# Reading a minibinder interface on a LysR substrate binding domain

The surface this binder covers is part helix and part loop, with charged, polar and aromatic side chains lying close together. It belongs to a LysR substrate binding domain-containing protein from Marinomonas.

Target sequence, possibly one domain of the full protein: MNELWLGACVDEANYVFLLPNRPVLPDPVDIGFLKKPDVSILIDLNGNHWRKIFTIMAKLAAPSYDSWKVFRDKELLTKVGIAFSLDQLRDYRGVVFIVGNTFREGLPVVSSAQEIGEVHTSFVYLPYVWCPYLDYRQFPNILIEALREYILEKKC

Starting minibinder, 93 residues: SGLSLEEKKEYFSRMLEVLRRVVEGMQENKDAIEGLKDYTDEDFQKLLDEISALEKYLAENSDLPKEIQHAILAIGYEVRDSIDEETYRRLAQ

The binder meets the target through its third helix, part of its second helix and a loop. Each variant is compared with the parent, meaning the best design so far. Structures and effects on binding are all computed from a model's assessment of the interface, and none is measured.

## Helix 3 and the binder loop

The first mutation is Y77→R, replacing a helix 3 tyrosine that rests against target Y136 and N141. I'd call it a heavy loser for predicted binding. The model finds no reliable placement for the variant, perhaps because arginine brings a positive charge near target K59.

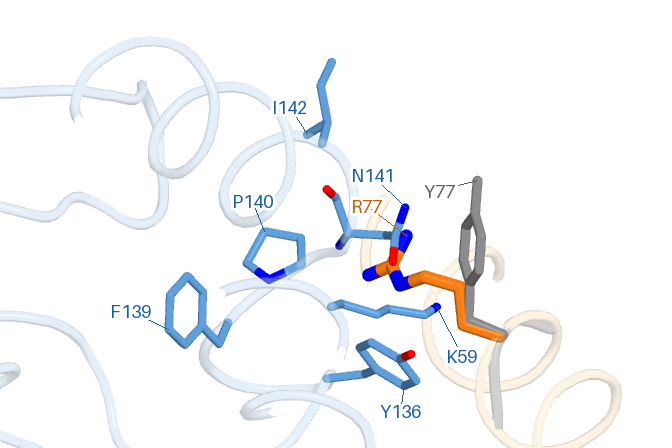
Y77→R laid onto the parent's pose near target K59, Y136 and N141, with the old side chain gray, the new one orange and target residues blue. In every panel, a dashed line is a polar contact in that particular model; the text goes by what most predictions agree on, which may be fewer bonds.

In the binder loop, D38→G removes an aspartate that leans on target I43 and G47, close to the like charge of target D44. The takeaway is that predicted binding holds about steady, so the parent stays. Glycine only grazes the target, binder K37 gains a backbone hydrogen bond to target R51, and binder S82 loses its bond to that arginine. Relief from repulsion may offset the lost packing.

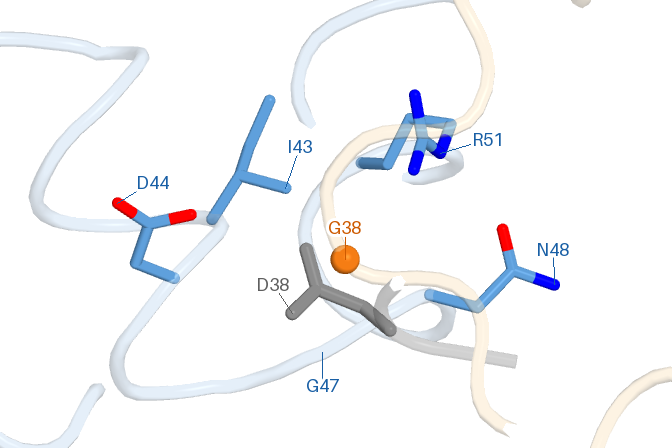
D38→G beside target I43, D44, G47, N48 and R51.

D81→V changes a helix 3 aspartate that forms a salt bridge with target K59, sits against target W68 and Y136, and hydrogen bonds to that tyrosine. The computed verdict is strongly detrimental. No dependable complex emerges, probably because valine can supply neither the charge nor the hydrogen bond.

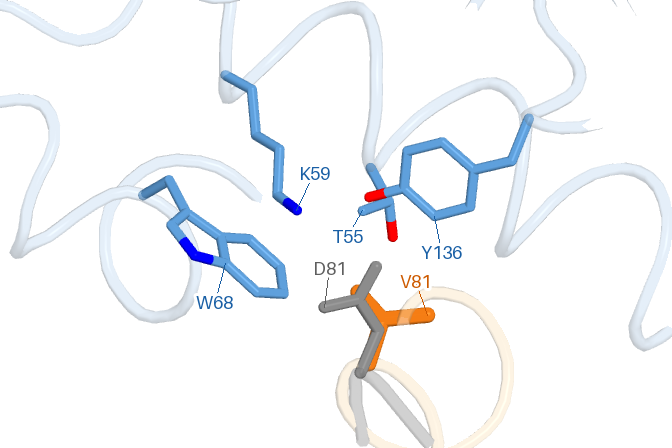
D81→V on the parent's pose, with target T55, K59, W68 and Y136.

E78→R reverses a charge on helix 3, where the glutamate pairs with target K52 and R137 and hydrogen bonds to target N48. It would seem that this leaves predicted affinity far lower. The binder's position becomes uncertain, and repulsion from those positive neighbors is a likely cause.

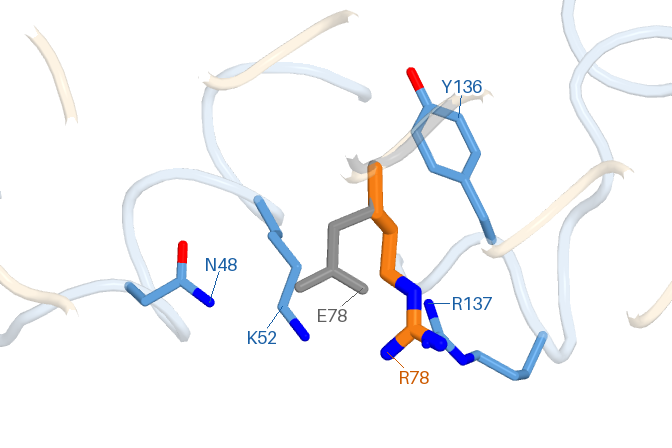
E78→R on the parent's pose, with target N48, K52, Y136 and R137.

Back in the loop, Y39→G strips away a ring that lies against target N48. Per the model, binding moves sharply downward from the parent. There is no trustworthy pose to inspect, but glycine may both sacrifice packing and loosen the loop.

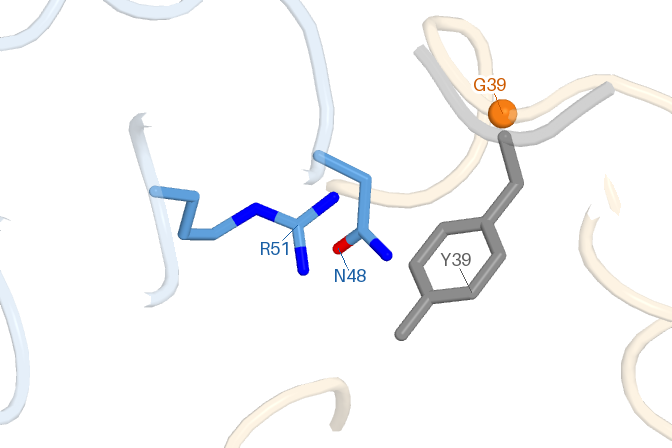
Y39→G on the parent's pose, with target N48 and R51.

## Around the target's arginines

E50→S shortens a helix 2 glutamate that makes a salt bridge with target R137. I'd call this a big loser for modelled binding. The variant has no convincing docked arrangement, which suggests that a short, neutral serine cannot stand in for the charge pair.

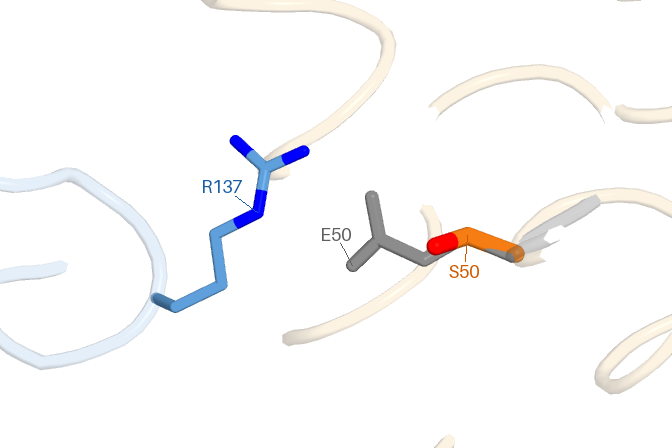
E50→S on the parent's pose, facing target R137.

S82→Y puts a large ring on helix 3 where serine hydrogen bonds to target R51. Here's the takeaway: predicted binding deteriorates. The new contacts are too uncertain to read, though tyrosine may be too bulky for a spot that accommodates serine.

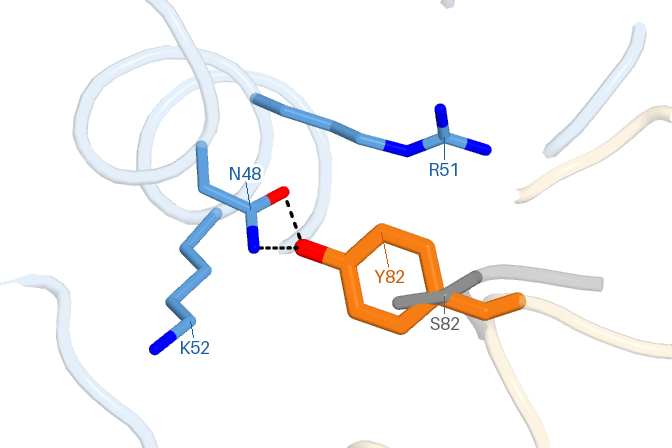
S82→Y near target N48, R51 and K52.

E78→F tries an aromatic residue in place of the glutamate that reaches target N48, K52 and R137. The model judges it severely detrimental and cannot settle on a complex. Phenylalanine adds no positive charge, so losing the glutamate's polar interactions may be damaging enough by itself.

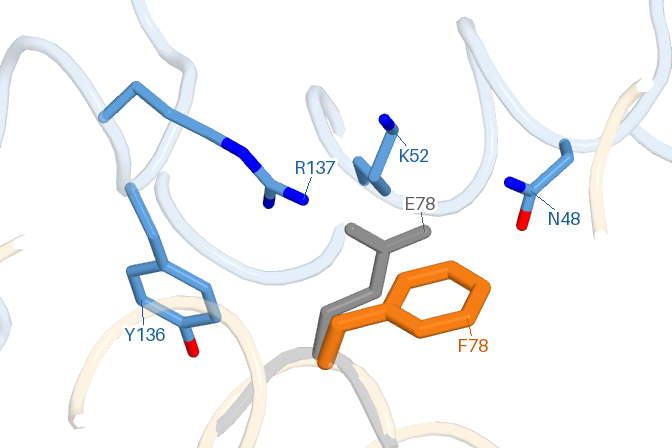
E78→F on the parent's pose, among target N48, K52, Y136 and R137.

## Along the face of helix 3

Y77→E puts an acid where the binder's tyrosine lies against target Y136 and N141. This appears to leave predicted affinity much higher, and the variant becomes the parent. Glutamate keeps that packing and adds a hydrogen bond to the backbone of target N141. Elsewhere, binder E67 now meets target V119, and binder E78 meets target Y136. The new bond and a negative charge near target K59 plausibly explain the gain.

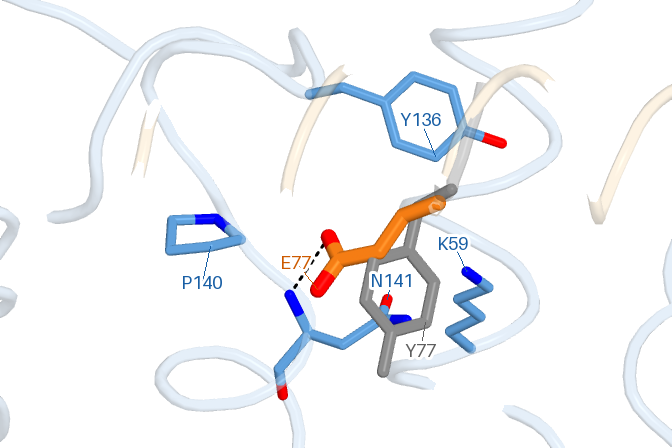
Y77→E with target K59, Y136, P140 and N141.

Earlier in helix 3, H70→E replaces a histidine that sits against target V119. Relative to the new parent, modelled binding moves steeply downward. The glutamate instead touches and hydrogen bonds to target H120. Other hydrogen bonds appear, but the salt bridges from binder K37 to target D44 and binder K66 to target E118 vanish, as does binder E67's contact with target V119. The ring may help seat the whole binder.

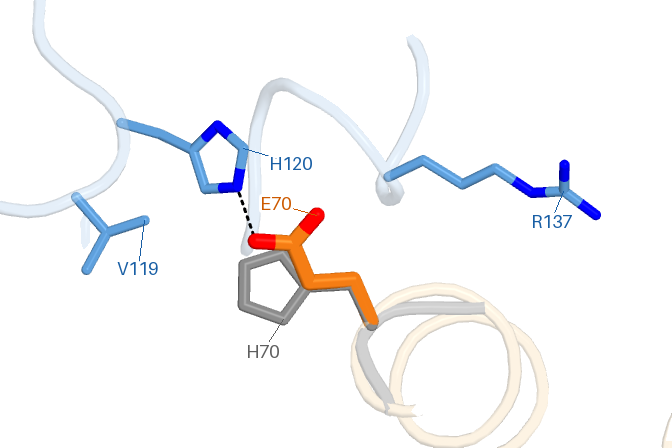
H70→E with the parent laid onto the new pose, near target V119, H120 and R137.

D81→T swaps out the aspartate that pairs with target K59 and nestles against target W68 and Y136. I'd call it a major loser for expected binding. No reliable pose results. Threonine has a hydroxyl that valine lacks, so polarity alone seems insufficient: the site probably needs the charge, and may also dislike branching near the backbone.

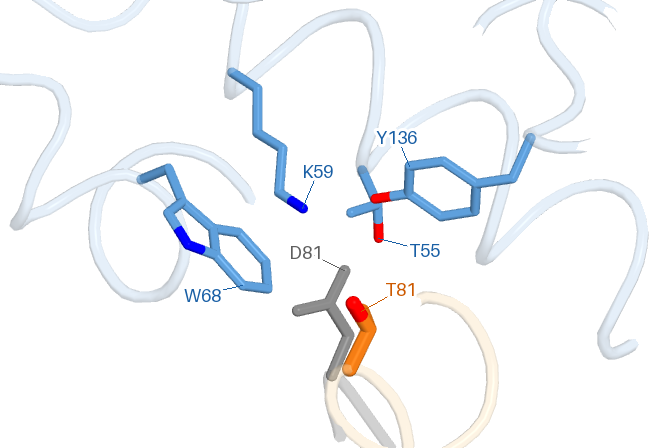
D81→T beside target T55, K59, W68 and Y136.

E78→I replaces a glutamate that, in this parent, lies against target K52 and Y136 and forms a salt bridge with the lysine. The upshot is that predicted binding deteriorates badly. The model cannot place the variant with confidence. As with phenylalanine, hydrophobic bulk appears to be no substitute for the acid.

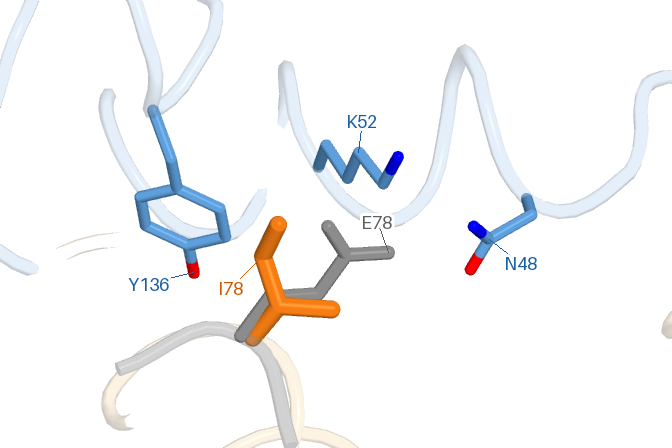
E78→I beside target N48, K52 and Y136.

H70→K trades the histidine resting on target V119 for a flexible, positive side chain. The computed verdict is highly detrimental. Lysine lies against target H120 instead, and binder E67 again loses touch with target V119. Since both charges fare poorly here, the missing ring is the likelier problem.

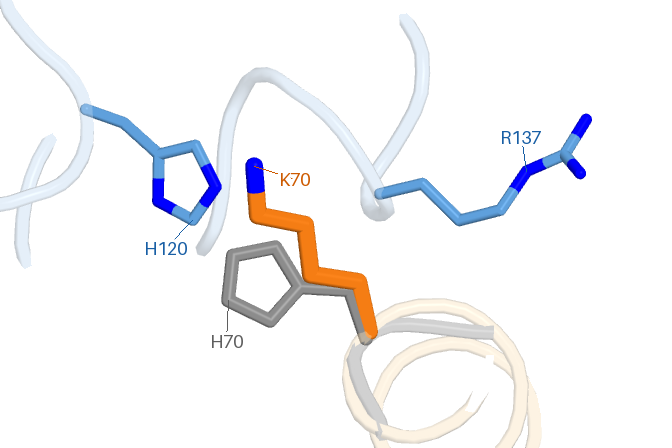
H70→K with the parent laid onto the new pose, near target H120 and R137.

E77→K flips the charge of the glutamate that contacts target Y136 and bonds to the backbone of target N141. It would seem that expected affinity ends up far lower. The complex is left ill-defined, as it is with arginine, which supports the idea that this site disfavors positive charge.

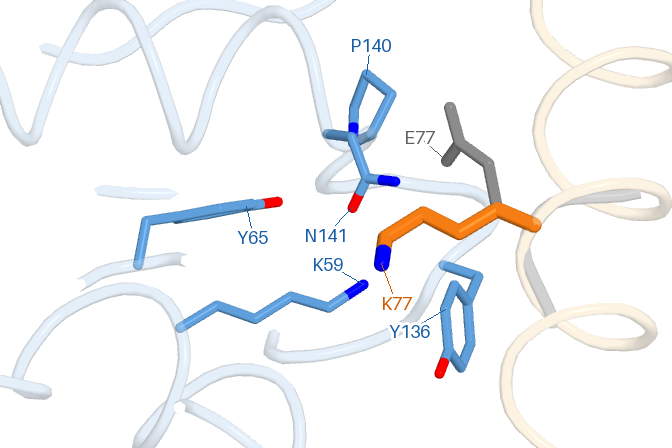
E77→K on the parent's pose, with target K59, Y65, Y136 and N141.

## Near the target's acidic residues

In the binder loop, K37→R exchanges one base for another at a salt bridge with target D44. Per the model, binding moves neither up nor down to speak of, and the parent keeps its lysine. Arginine preserves the bridge, while binder D38 picks up a contact with target N48. Either positive side chain seems to serve.

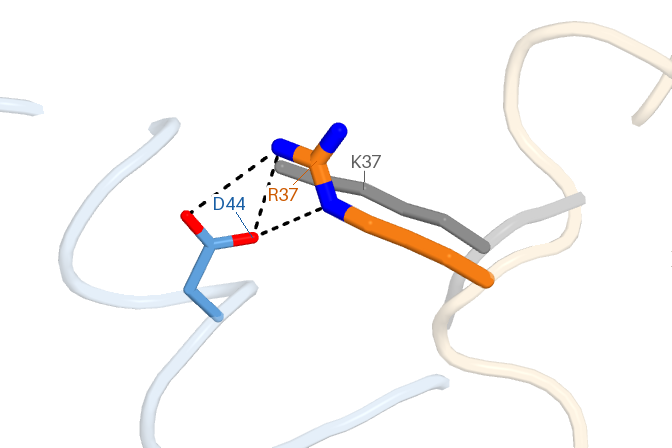
K37→R facing target D44.

H70→Y offers a larger ring in place of the histidine against target V119. I'd call it a winner for predicted binding, and it is carried forward. Tyrosine keeps that contact, spreads onto target E118, H120 and P140, and hydrogen bonds to E118. It probably covers these target loops more fully than histidine, with a flat face that glutamate and lysine lack.

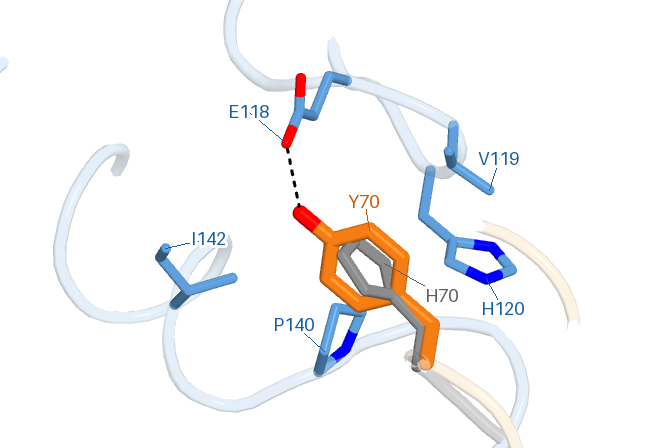
H70→Y among target E118, V119, H120, P140 and I142.

## From target R137 to the binder loop

I75→D puts a charge on helix 3 where isoleucine only brushes target R137. Here's the takeaway: predicted binding improves, and this variant becomes the parent. Aspartate forms a salt bridge with that arginine, and binder E50 and A71 settle against it too. In exchange, binder E78 loses the bridge it makes to target R137 in the previous parent, binder Y70 leaves target P140, and binder K46 approaches the like charge of target K52. The closer fit around the arginine likely outweighs those costs.

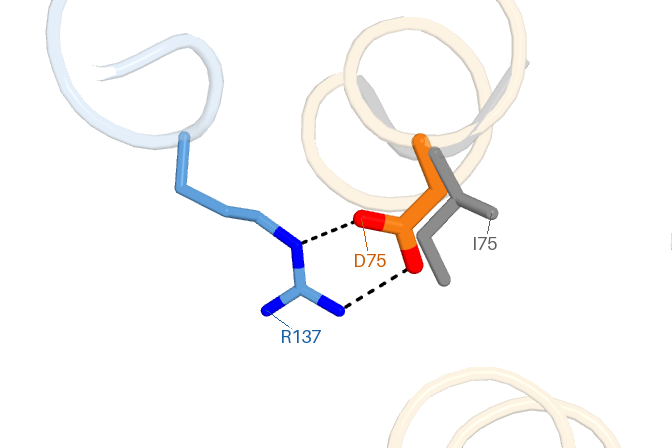
I75→D facing target R137.

Y39→R replaces the loop tyrosine, which in this parent lies against target N48 and R51 and hydrogen bonds to the latter. The predicted verdict is strongly detrimental, and the parent stands. No credible bound pose emerges. Like glycine, arginine gives up the ring, and it may also repel target R51.

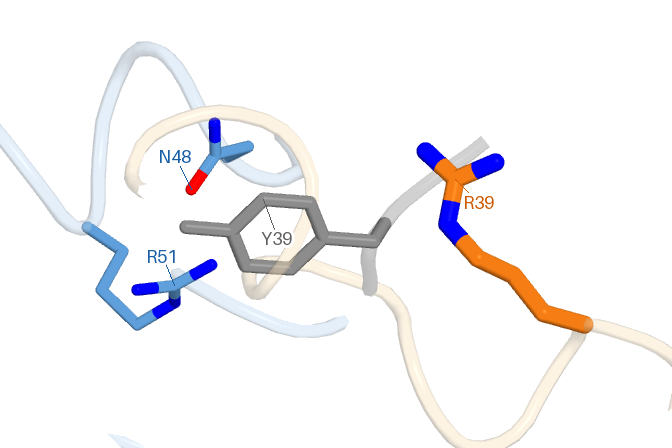
Y39→R on the parent's pose, with target N48 and R51.

## The whole interface

The best design carries Y77→E, H70→Y and I75→D. It has a confidently modelled interface and is predicted to bind far better than the start.

Final sequence: SGLSLEEKKEYFSRMLEVLRRVVEGMQENKDAIEGLKDYTDEDFQKLLDEISALEKYLAENSDLPKEIQYAILADGEEVRDSIDEETYRRLAQ

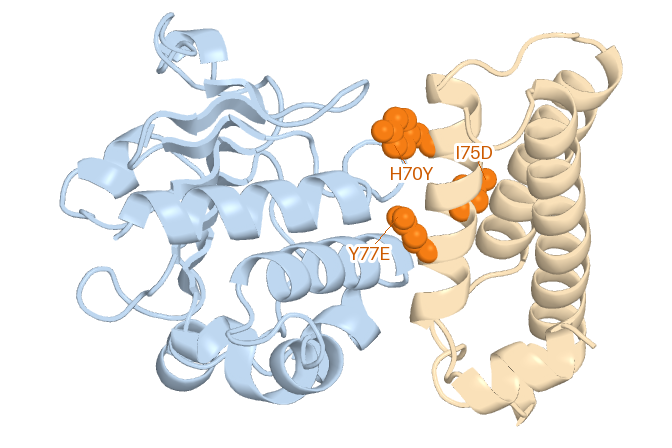
The final complex, with the target pale blue, the binder pale orange and the side chains that differ from the start as orange spheres.

The predictions favor an acidic binder face against this target's lysines and arginines. On the binder, E50 and D75 pair with target R137, E78 with target K52, and D81 with target K59, while E77 bonds to the backbone of target N141. They also favor tyrosine at binder position 70, against the target loop from E118 to H120, and at binder position 39, against target N48 and R51. At binder position 82, the small serine is preferred to tyrosine.

There is some freedom in the binder loop, where arginine at 37 or glycine at 38 makes little predicted difference. The binder changes to avoid, by these predictions, are positive charge at 77 or 78, neutral replacements for the acids at 50, 78 and 81, and loss of the ring at 39 or 70.